# A minibinder against the helical face of an acyl carrier protein

The surface this binder covers, on an acyl carrier protein from Chlorarachniophyceae, has two sides. One is the target's N-terminal helix, where leucine, methionine and phenylalanine sit among basic residues. The other is a later helical region whose nonpolar side chains are bordered by acidic ones.

Target sequence: MKLAATMSRFQSLLVRLRGSLACSGATPQRFVMAVRTRKFGSGGGGHFLPKDEIEPRLLDCIKNFRDVDASKVTLDAEFSSDLGLDSLDTVELVLSFEDEFNVEIPEDLAMEIKTGSEALNIIAQTPFAK

Starting binder, 88 residues: SELLRMVRFMLLLLMMINQGKIENISFEFLVEIMDDFMEILYDAMKDSEKGEEVKEMYEEFKEMAEEGASLSEYIDFFRRLRDLVRNQ

In silico complex, binder last:
């Protein structure tokens, strides 16, 4: 209950933020924070997830992101130029990867992720990903 | 946690603005967004084990905003905030 109200207030803040950025001449057509589902991923063995488990889950995260055309989603599709995501969308998407796989990507690295392939490699090298 | 995700979103936002990857946002408006965020976070955490620490950081934020802190100083503040929330 309290978390739902907190999420609602945060979403309202993001709408205001995107409204301000729309005056730049490039209008985002999506809210940054969609309602997202948290689920526990299927863990592989040991300390690391195998890439063949990461790939389908990662692609599903991208395909299910708000306003993404699922037919355009590949590991090599660039979030900005191929999928039409702006910088805020990309941040939200990368944070959704962290939630899906129970990892924390250092902020310096997270802001530089441009494709699913890059995210997959980082997650595959992260111990205790789930 | 959802709260940690929100703080990290704000930190990433500030870092991207600082690197010029997000343009056309006035600094005054950015401070308003951060202030609204701090109020949301405080309301969410005030009854938690870390409630007094969050209150102290919110008071620090208000002083930074009044004194005209730089974007770099706000980034450092949000890194500290992230660490506080991470240990929740």
């Amino acid at each position: 209950m309290k978390l739902a109200a907190t999420m609602s207030r945060f979403q309202s803040l993001l709408v205001r933020l995107r409204g301000s950025l729309a005056c730049s001449g490039a209008t985002p057509q999506r809210f940054v924070m969609a309602v997202r589902t948290r689920k526990f991923g299927s863990g592989g063995g040991g300390h690391f997830l195998p890439k063949d488990e990461i790939e389908p889950r990662l692609l599903d995260c991208i395909k299910n992101f708000r306003d993404v055309d699922a037919s355009k989603v590949t590991l090599d599709a660039e979030f900005s130029s191929d999928l039409g995501l702006d910088s805020l969308d990309t941040v939200e998407l990368v944070l959704s990867f962290e939630d899906e796989f129970n990892v924390e990507i250092p902020e310096d690295l997270a802001m530089e992720i441009k494709t699913g392939s890059e995210a997959l490699n980082i997650i595959a090298q992260t111990p205790f990903a789930k | 946690s959802e709260l940690l995700r929100m703080v990290r979103f704000m930190l990433l936002l500030l870092m991207m603005i600082n690197q010029g990857k997000i343009e056309n946002i006035s600094f005054e408006f950015l401070v308003e967004i951060m202030d609204d965020f701090m109020e949301i976070l405080y309301d969410a955490m005030k009854d938690s084990e870390k409630g007094e620490e969050v209150k102290e950081m919110y008071e620090e934020f208000k002083e930074m905003a009044e004194e005209g802190a730089s974007l770099s100083e706000y980034i450092d503040f949000f890194r500290r905030l992230r660490d506080l929330v991470r240990n929740q």

The structures and binding effects here, however plausible, are predictions and not measurements. Each mutant is built on the best design so far, which I call the reference, and compared with it. Replacements are always in the binder.

## The end of helix 1 and its loop

Per the model, K21→R with E32→R probably enhances recognition of the target. Binder R21 keeps the lysine's salt bridge to target E112 and backbone hydrogen bond to target S87, and adds a hydrogen bond to the backbone of target M111. Binder position 32 goes from grazing target R16 to no steady contact. Arginine's extra hydrogen-bond donors may explain the gain, though removing an acid elsewhere could also contribute. Both replacements enter the reference.

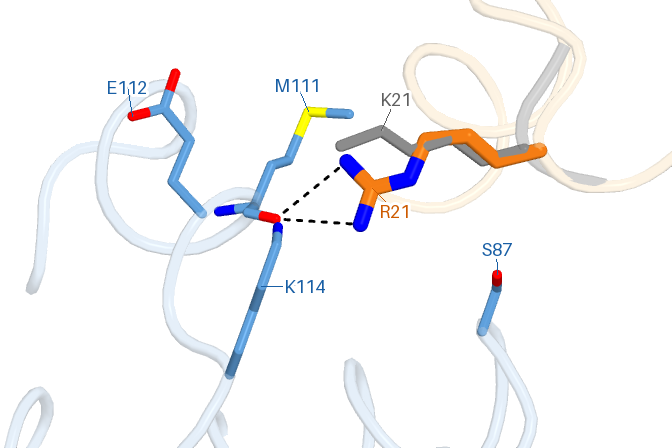
K21→R by target S87, M111, E112 and K114, with the old side chain gray, the new one orange and target residues blue. These views use one predicted model apiece and draw its polar contacts as dashes; a bond that most other predictions lack is treated as absent in the text.

With L12→M, M16→L and E23→Q, predicted affinity rises. Binder M12 retains the leucine's contacts with target V91, E107 and M111 and also reaches L95. Binder L16 trades target V91 for S87 while staying on M111, and binder Q23 brushes target L21. Flexible methionine may fill this nonpolar patch better, but no replacement is tested alone. All three carry forward.

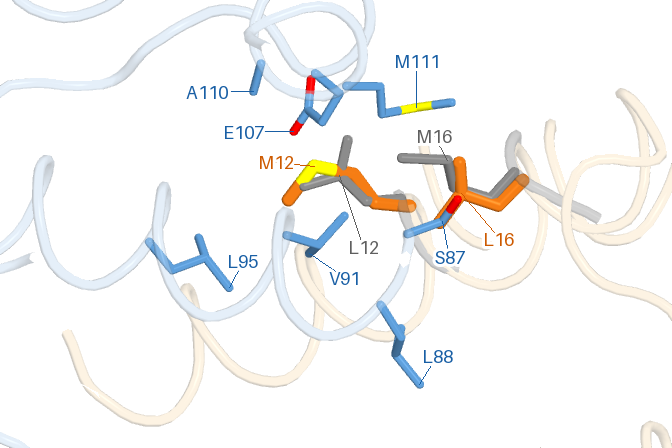
L12→M and M16→L near target S87, V91, L95, E107 and M111.

The E2→M, L16→R mutant is predicted to bind less tightly than the reference. Binder M2 adds target T6 and M33 to its neighbors, and binder R16 adds target T90 and V91. More contact is not necessarily better: the arginine lies against nonpolar side chains without a salt bridge, which may cost more than the packing repays.

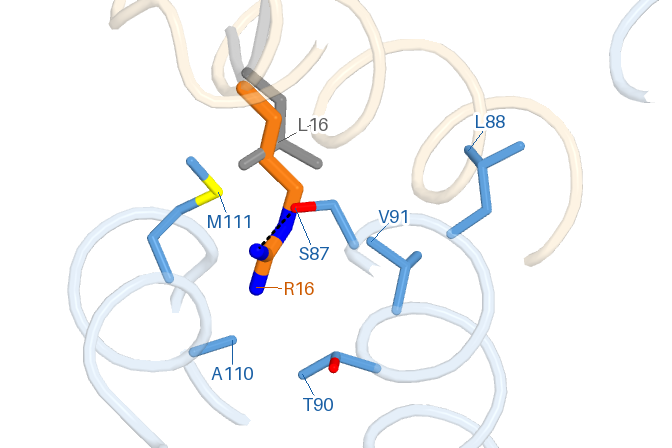
L16→R beside target S87, T90, V91 and M111.

## The flanking helices and the patch around target M111

In the E39→S, R86→L mutant, modelled recognition is poorer than in the reference. Binder S39 gains a hydrogen bond to target R9, which the glutamate only grazed. Binder L86, however, gives up the salt bridge to target E104 and finds no steady partner. Losing a positive charge at this acidic edge is the likelier cause.

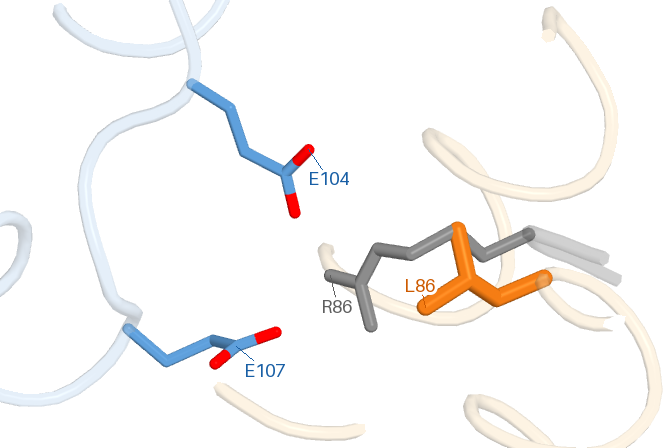
R86→L opposite target E104 and E107.

M15→N, L16→N and D36→L together bring a large loss in computed affinity. Both asparagines touch only target M111, so binder position 15 loses target E107 and D108, and position 16 loses target S87. Binder L36 also forfeits the aspartate's salt bridge to target R16. Short polar side chains are probably poor cover for a methionine, but the broken ion pair could matter as well.

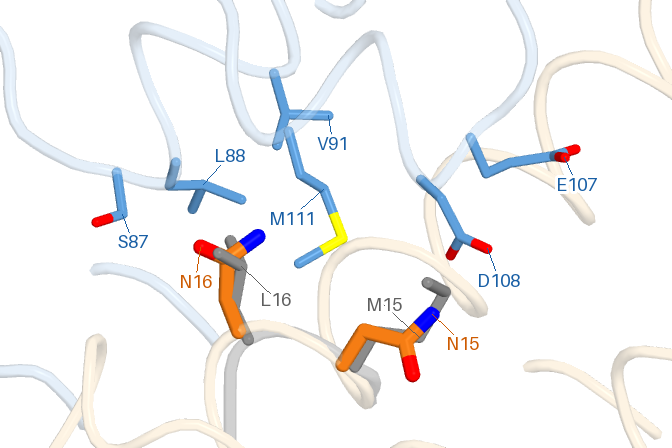
M15→N and L16→N near target S87, E107, D108 and M111.

Judged against the reference, the predicted hold of I25→F with E39→R is neither firmer nor looser. Binder F25 rests on target L21 as the isoleucine did, and binder position 39 remains at the fringe of target R9. Even a charge reversal seems tolerated at so slight a contact. The reference stands.

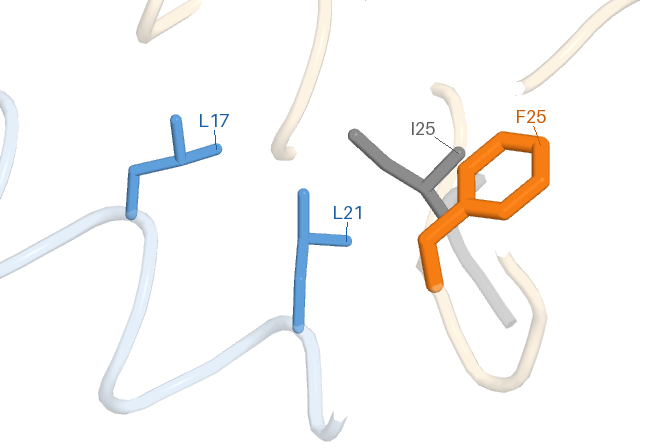
I25→F next to target L17 and L21.

Per the model, E2→A, L16→Y and I25→Q probably impair recognition severely. Binder A2 loses target M7, and binder Q25 leaves target L21, barely reaching S20 and A22. Binder Y16 adds target V91, yet its bulky, polar-tipped ring may suit the site poorly. Any of these could contribute.

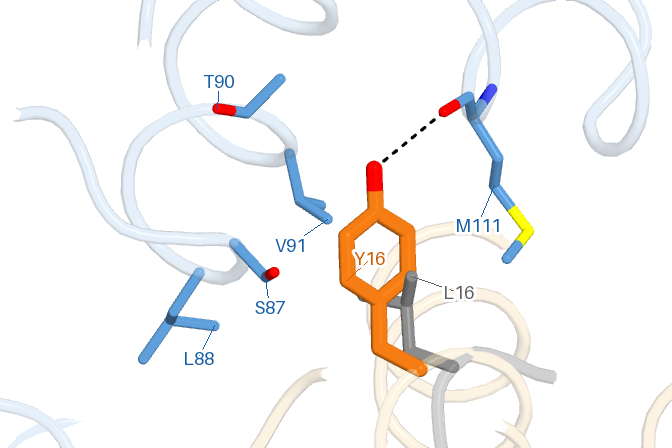
L16→Y among target S87, T90, V91 and M111.

With E2→L, M12→Q and F37→L, predicted affinity falls sharply. Binder L2 swaps target L3 for T6 and V35. Binder Q12 loses target L95 and puts an amide against V91 and M111, while binder L37 only skims target F10, where the phenylalanine sat snugly. Nonpolar packing weakens at binder positions 12 and 37 together, which probably accounts for the drop.

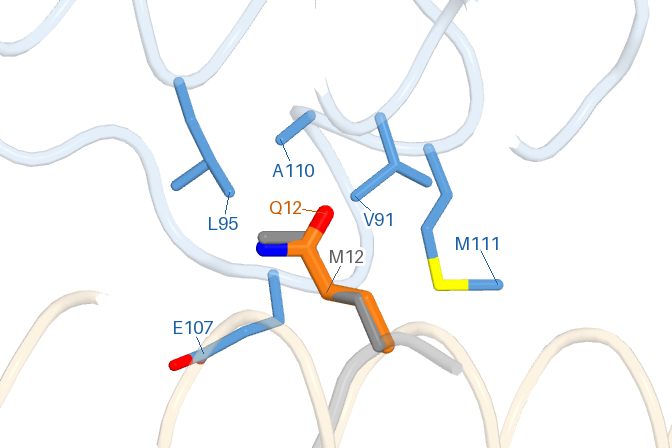
M12→Q facing target V91, L95, E107 and M111.

The Q19→F, R21→I mutant is expected to bind less tightly than the reference. Binder F19 settles on target M111, which the glutamine hardly touched. Binder I21 sheds a nearby like charge, target K114, but can make neither the salt bridge to target E112 nor the hydrogen bond to the M111 backbone. Those polar links appear to be worth more than the new packing.

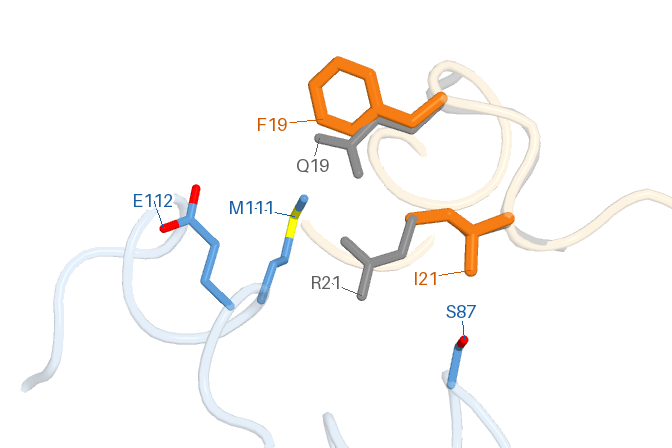
Q19→F and R21→I by target S87, M111 and E112.

## The pocket around binder position 9

In the F9→K, Q23→T mutant, predicted recognition is poorer. Binder F9 sits in a pocket lined by target F10, L14, L17, L88, V91, E92 and L95. The lysine forms a salt bridge to target E92 but otherwise keeps only L14 and L95. Binder position 23 remains marginal, so the likely lesson is that an ion pair does not make up for this much nonpolar packing.

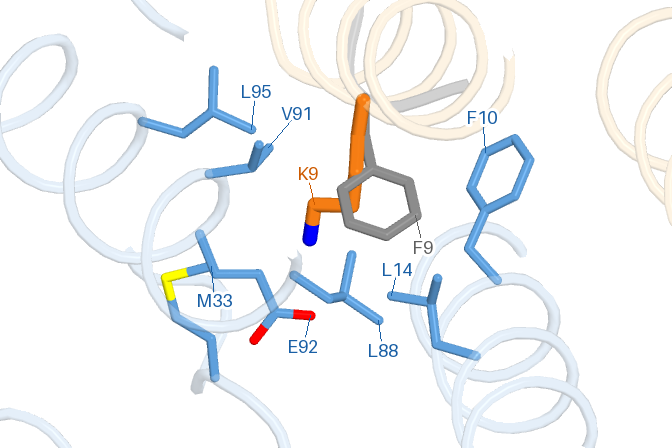
F9→K among target F10, L14, L88, V91, E92 and L95.

R5→T with F9→L gives a gain in computed affinity. Binder T5 gives up the salt bridge to target D99, stays on M33 and picks up L95. Binder L9 loses target L17, L88 and V91 but reaches F31. The smaller pair may let helix 1 seat more comfortably, although the contacts offer no clear explanation. Both join the reference.

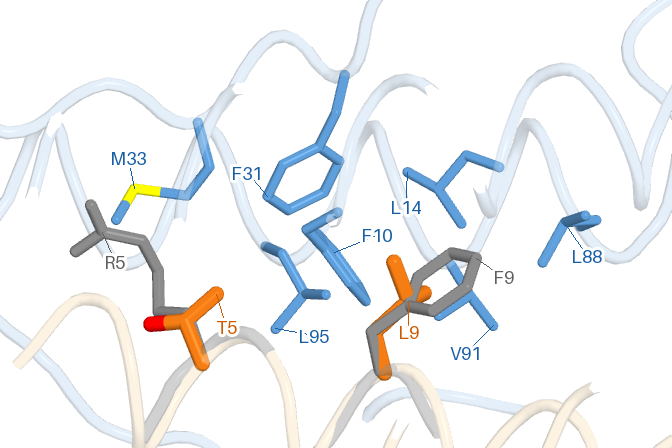
R5→T and F9→L near target F10, L14, F31, M33 and L95.

Against this reference, the predicted hold of L9→M with R82→H is far looser. No reliable bound structure emerges, so there are no new contacts to read. Binder L9 occupied the pocket and binder R82 formed a salt bridge with target E107. Disturbing either might be responsible.

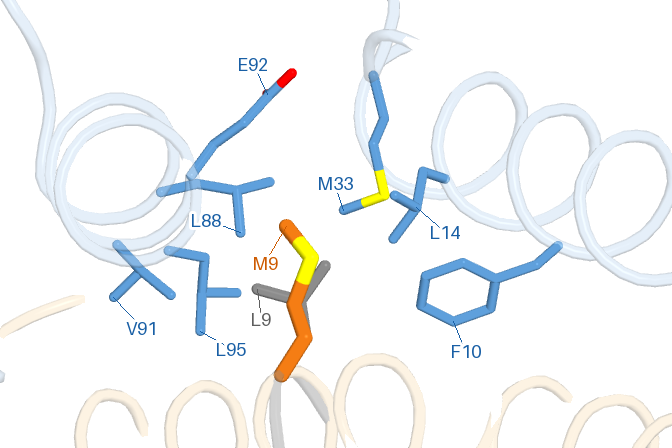
L9→M with target F10, L14, V91, E92 and L95.

Per the model, E2→L with F29→A probably leaves recognition intact. Binder L2 keeps target L3 and M7 but loses V35. Binder A29 no longer reaches target L17 or S20, while binder I25 picks up S20. The ring at position 29 seems dispensable in this setting. Neither replacement is kept.

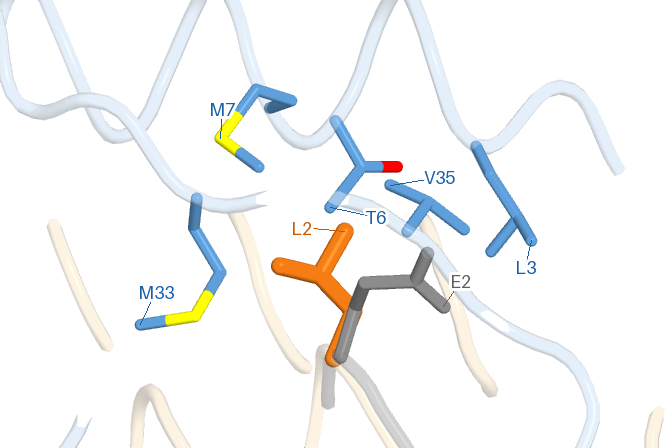
E2→L near target L3, T6, M7, M33 and V35.

With L9→F and K46→E, predicted affinity stays about where it was, and so does the reference. Binder F9 regains target L17, L88 and V91 while losing F31 and E92. Binder position 46 only brushes target K2 with either charge. The pocket apparently accepts leucine or phenylalanine, which hints that R5→T mattered in the earlier gain.

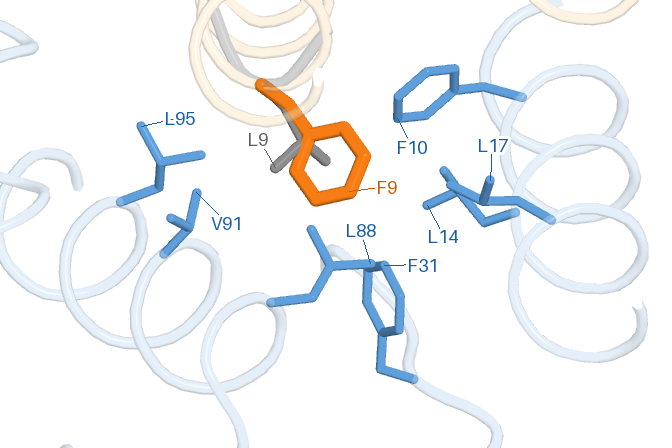
L9→F among target F10, L14, L17, F31, L88, V91 and L95.

## The loop by target L21 and the face of helix 1

The I22→V, Q23→F mutant is predicted to bind less tightly than the reference. The shorter binder V22 loses steady contact with target L21, and binder F23 barely meets it. Binder R21 also loses its backbone hydrogen bond to target S87, suggesting a less well seated loop.

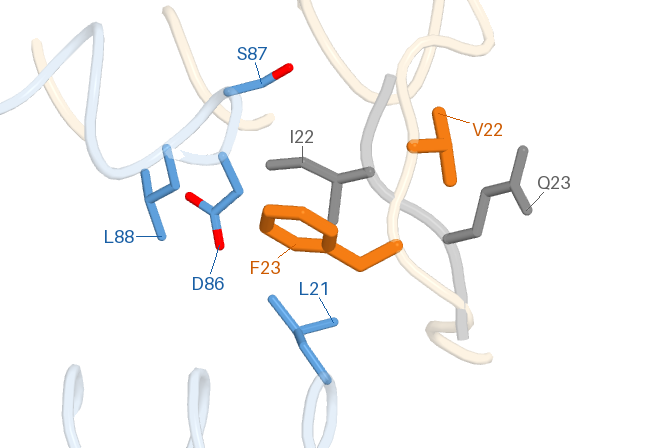
I22→V and Q23→F near target L21, D86, S87 and L88.

In the I22→V, N24→G, I75→V mutant, modelled recognition is poorer. Here binder V22 still touches target L21, position 24 remains peripheral, and position 75 has no steady target contact either way. The direct contacts explain little. Glycine could loosen the loop, and the smaller valines could weaken the binder's own packing.

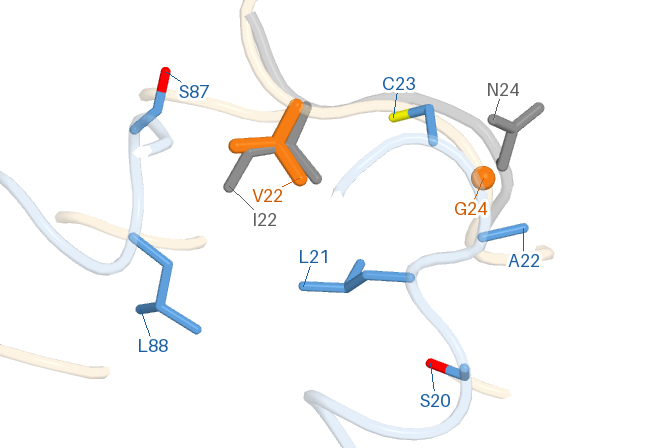
I22→V and N24→G by target S20, L21, A22 and S87.

E2→L with L9→F yields essentially no change in computed affinity. Binder L2 again loses target V35. Binder F9 keeps all of the leucine's partners and adds target L17, L88 and V91, with no evident benefit. The pocket seems adequately filled already, and the reference is retained.

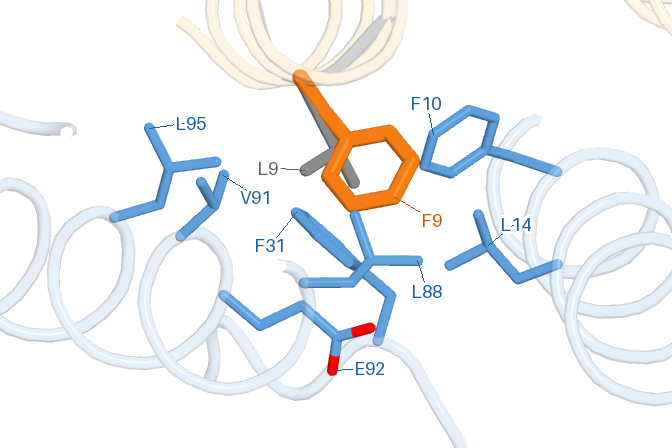
L9→F with target F10, L14, F31, L88, V91, E92 and L95.

Judged against the reference, the predicted hold of E2→K with L13→N is much looser. Binder K2 keeps target L3 and M7 but loses V35. Binder N13 stays on target L17 and adds L88, placing an amide between leucines, where shedding its water is probably costly. Binder R8 also loses its salt bridge to target E104. The charge reversal at position 2 may share the blame.

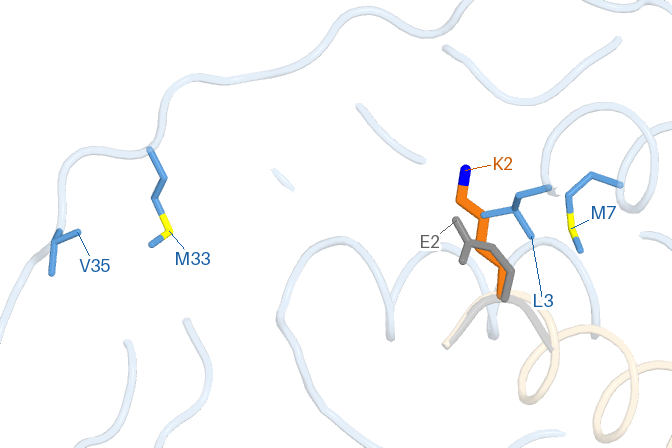
E2→K near target L3, M7, M33 and V35.

## The whole interface

The best design carries R5→T, F9→L, L12→M, M16→L, K21→R, E23→Q and E32→R. It is predicted to bind far better than the start, with a confidently modelled interface.

Final binder: SELLTMVRLMLMLLMLINQGRIQNISFEFLVRIMDDFMEILYDAMKDSEKGEEVKEMYEEFKEMAEEGASLSEYIDFFRRLRDLVRNQ

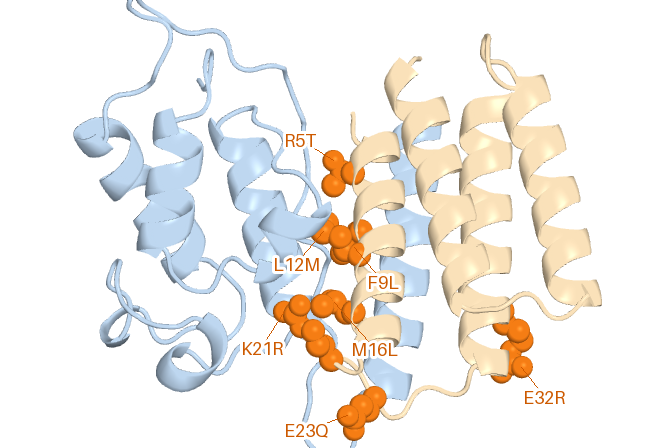
The final complex, with the target pale blue, the binder pale orange and side chains that differ from the start as orange spheres.

The predictions favor a nonpolar face on binder helix 1: leucine or phenylalanine at 9 for the pocket by target F10, L14 and L95, methionine at 12 and 15 and leucine at 16 around target M111, and leucine at 13 against target L17. Threonine at binder position 5, isoleucine at 22 and phenylalanine at 37 support this face.

Around it, they favor complementary charges. Binder R8, R21, R82 and R86 meet the target's acidic edge at E98, E104, E107 and E112, while binder D36, D43 and D47 pair with target R16, R9 and K2. Binder positions 29, 39 and 46 look more forgiving.

Since every mutant combines replacements, these preferences are inferences. The predictions argue against polar or charged side chains on the nonpolar face, against trimming binder I22 or trading away the arginines at the acidic edge, and against counting on a bigger side chain with more contacts to raise predicted affinity.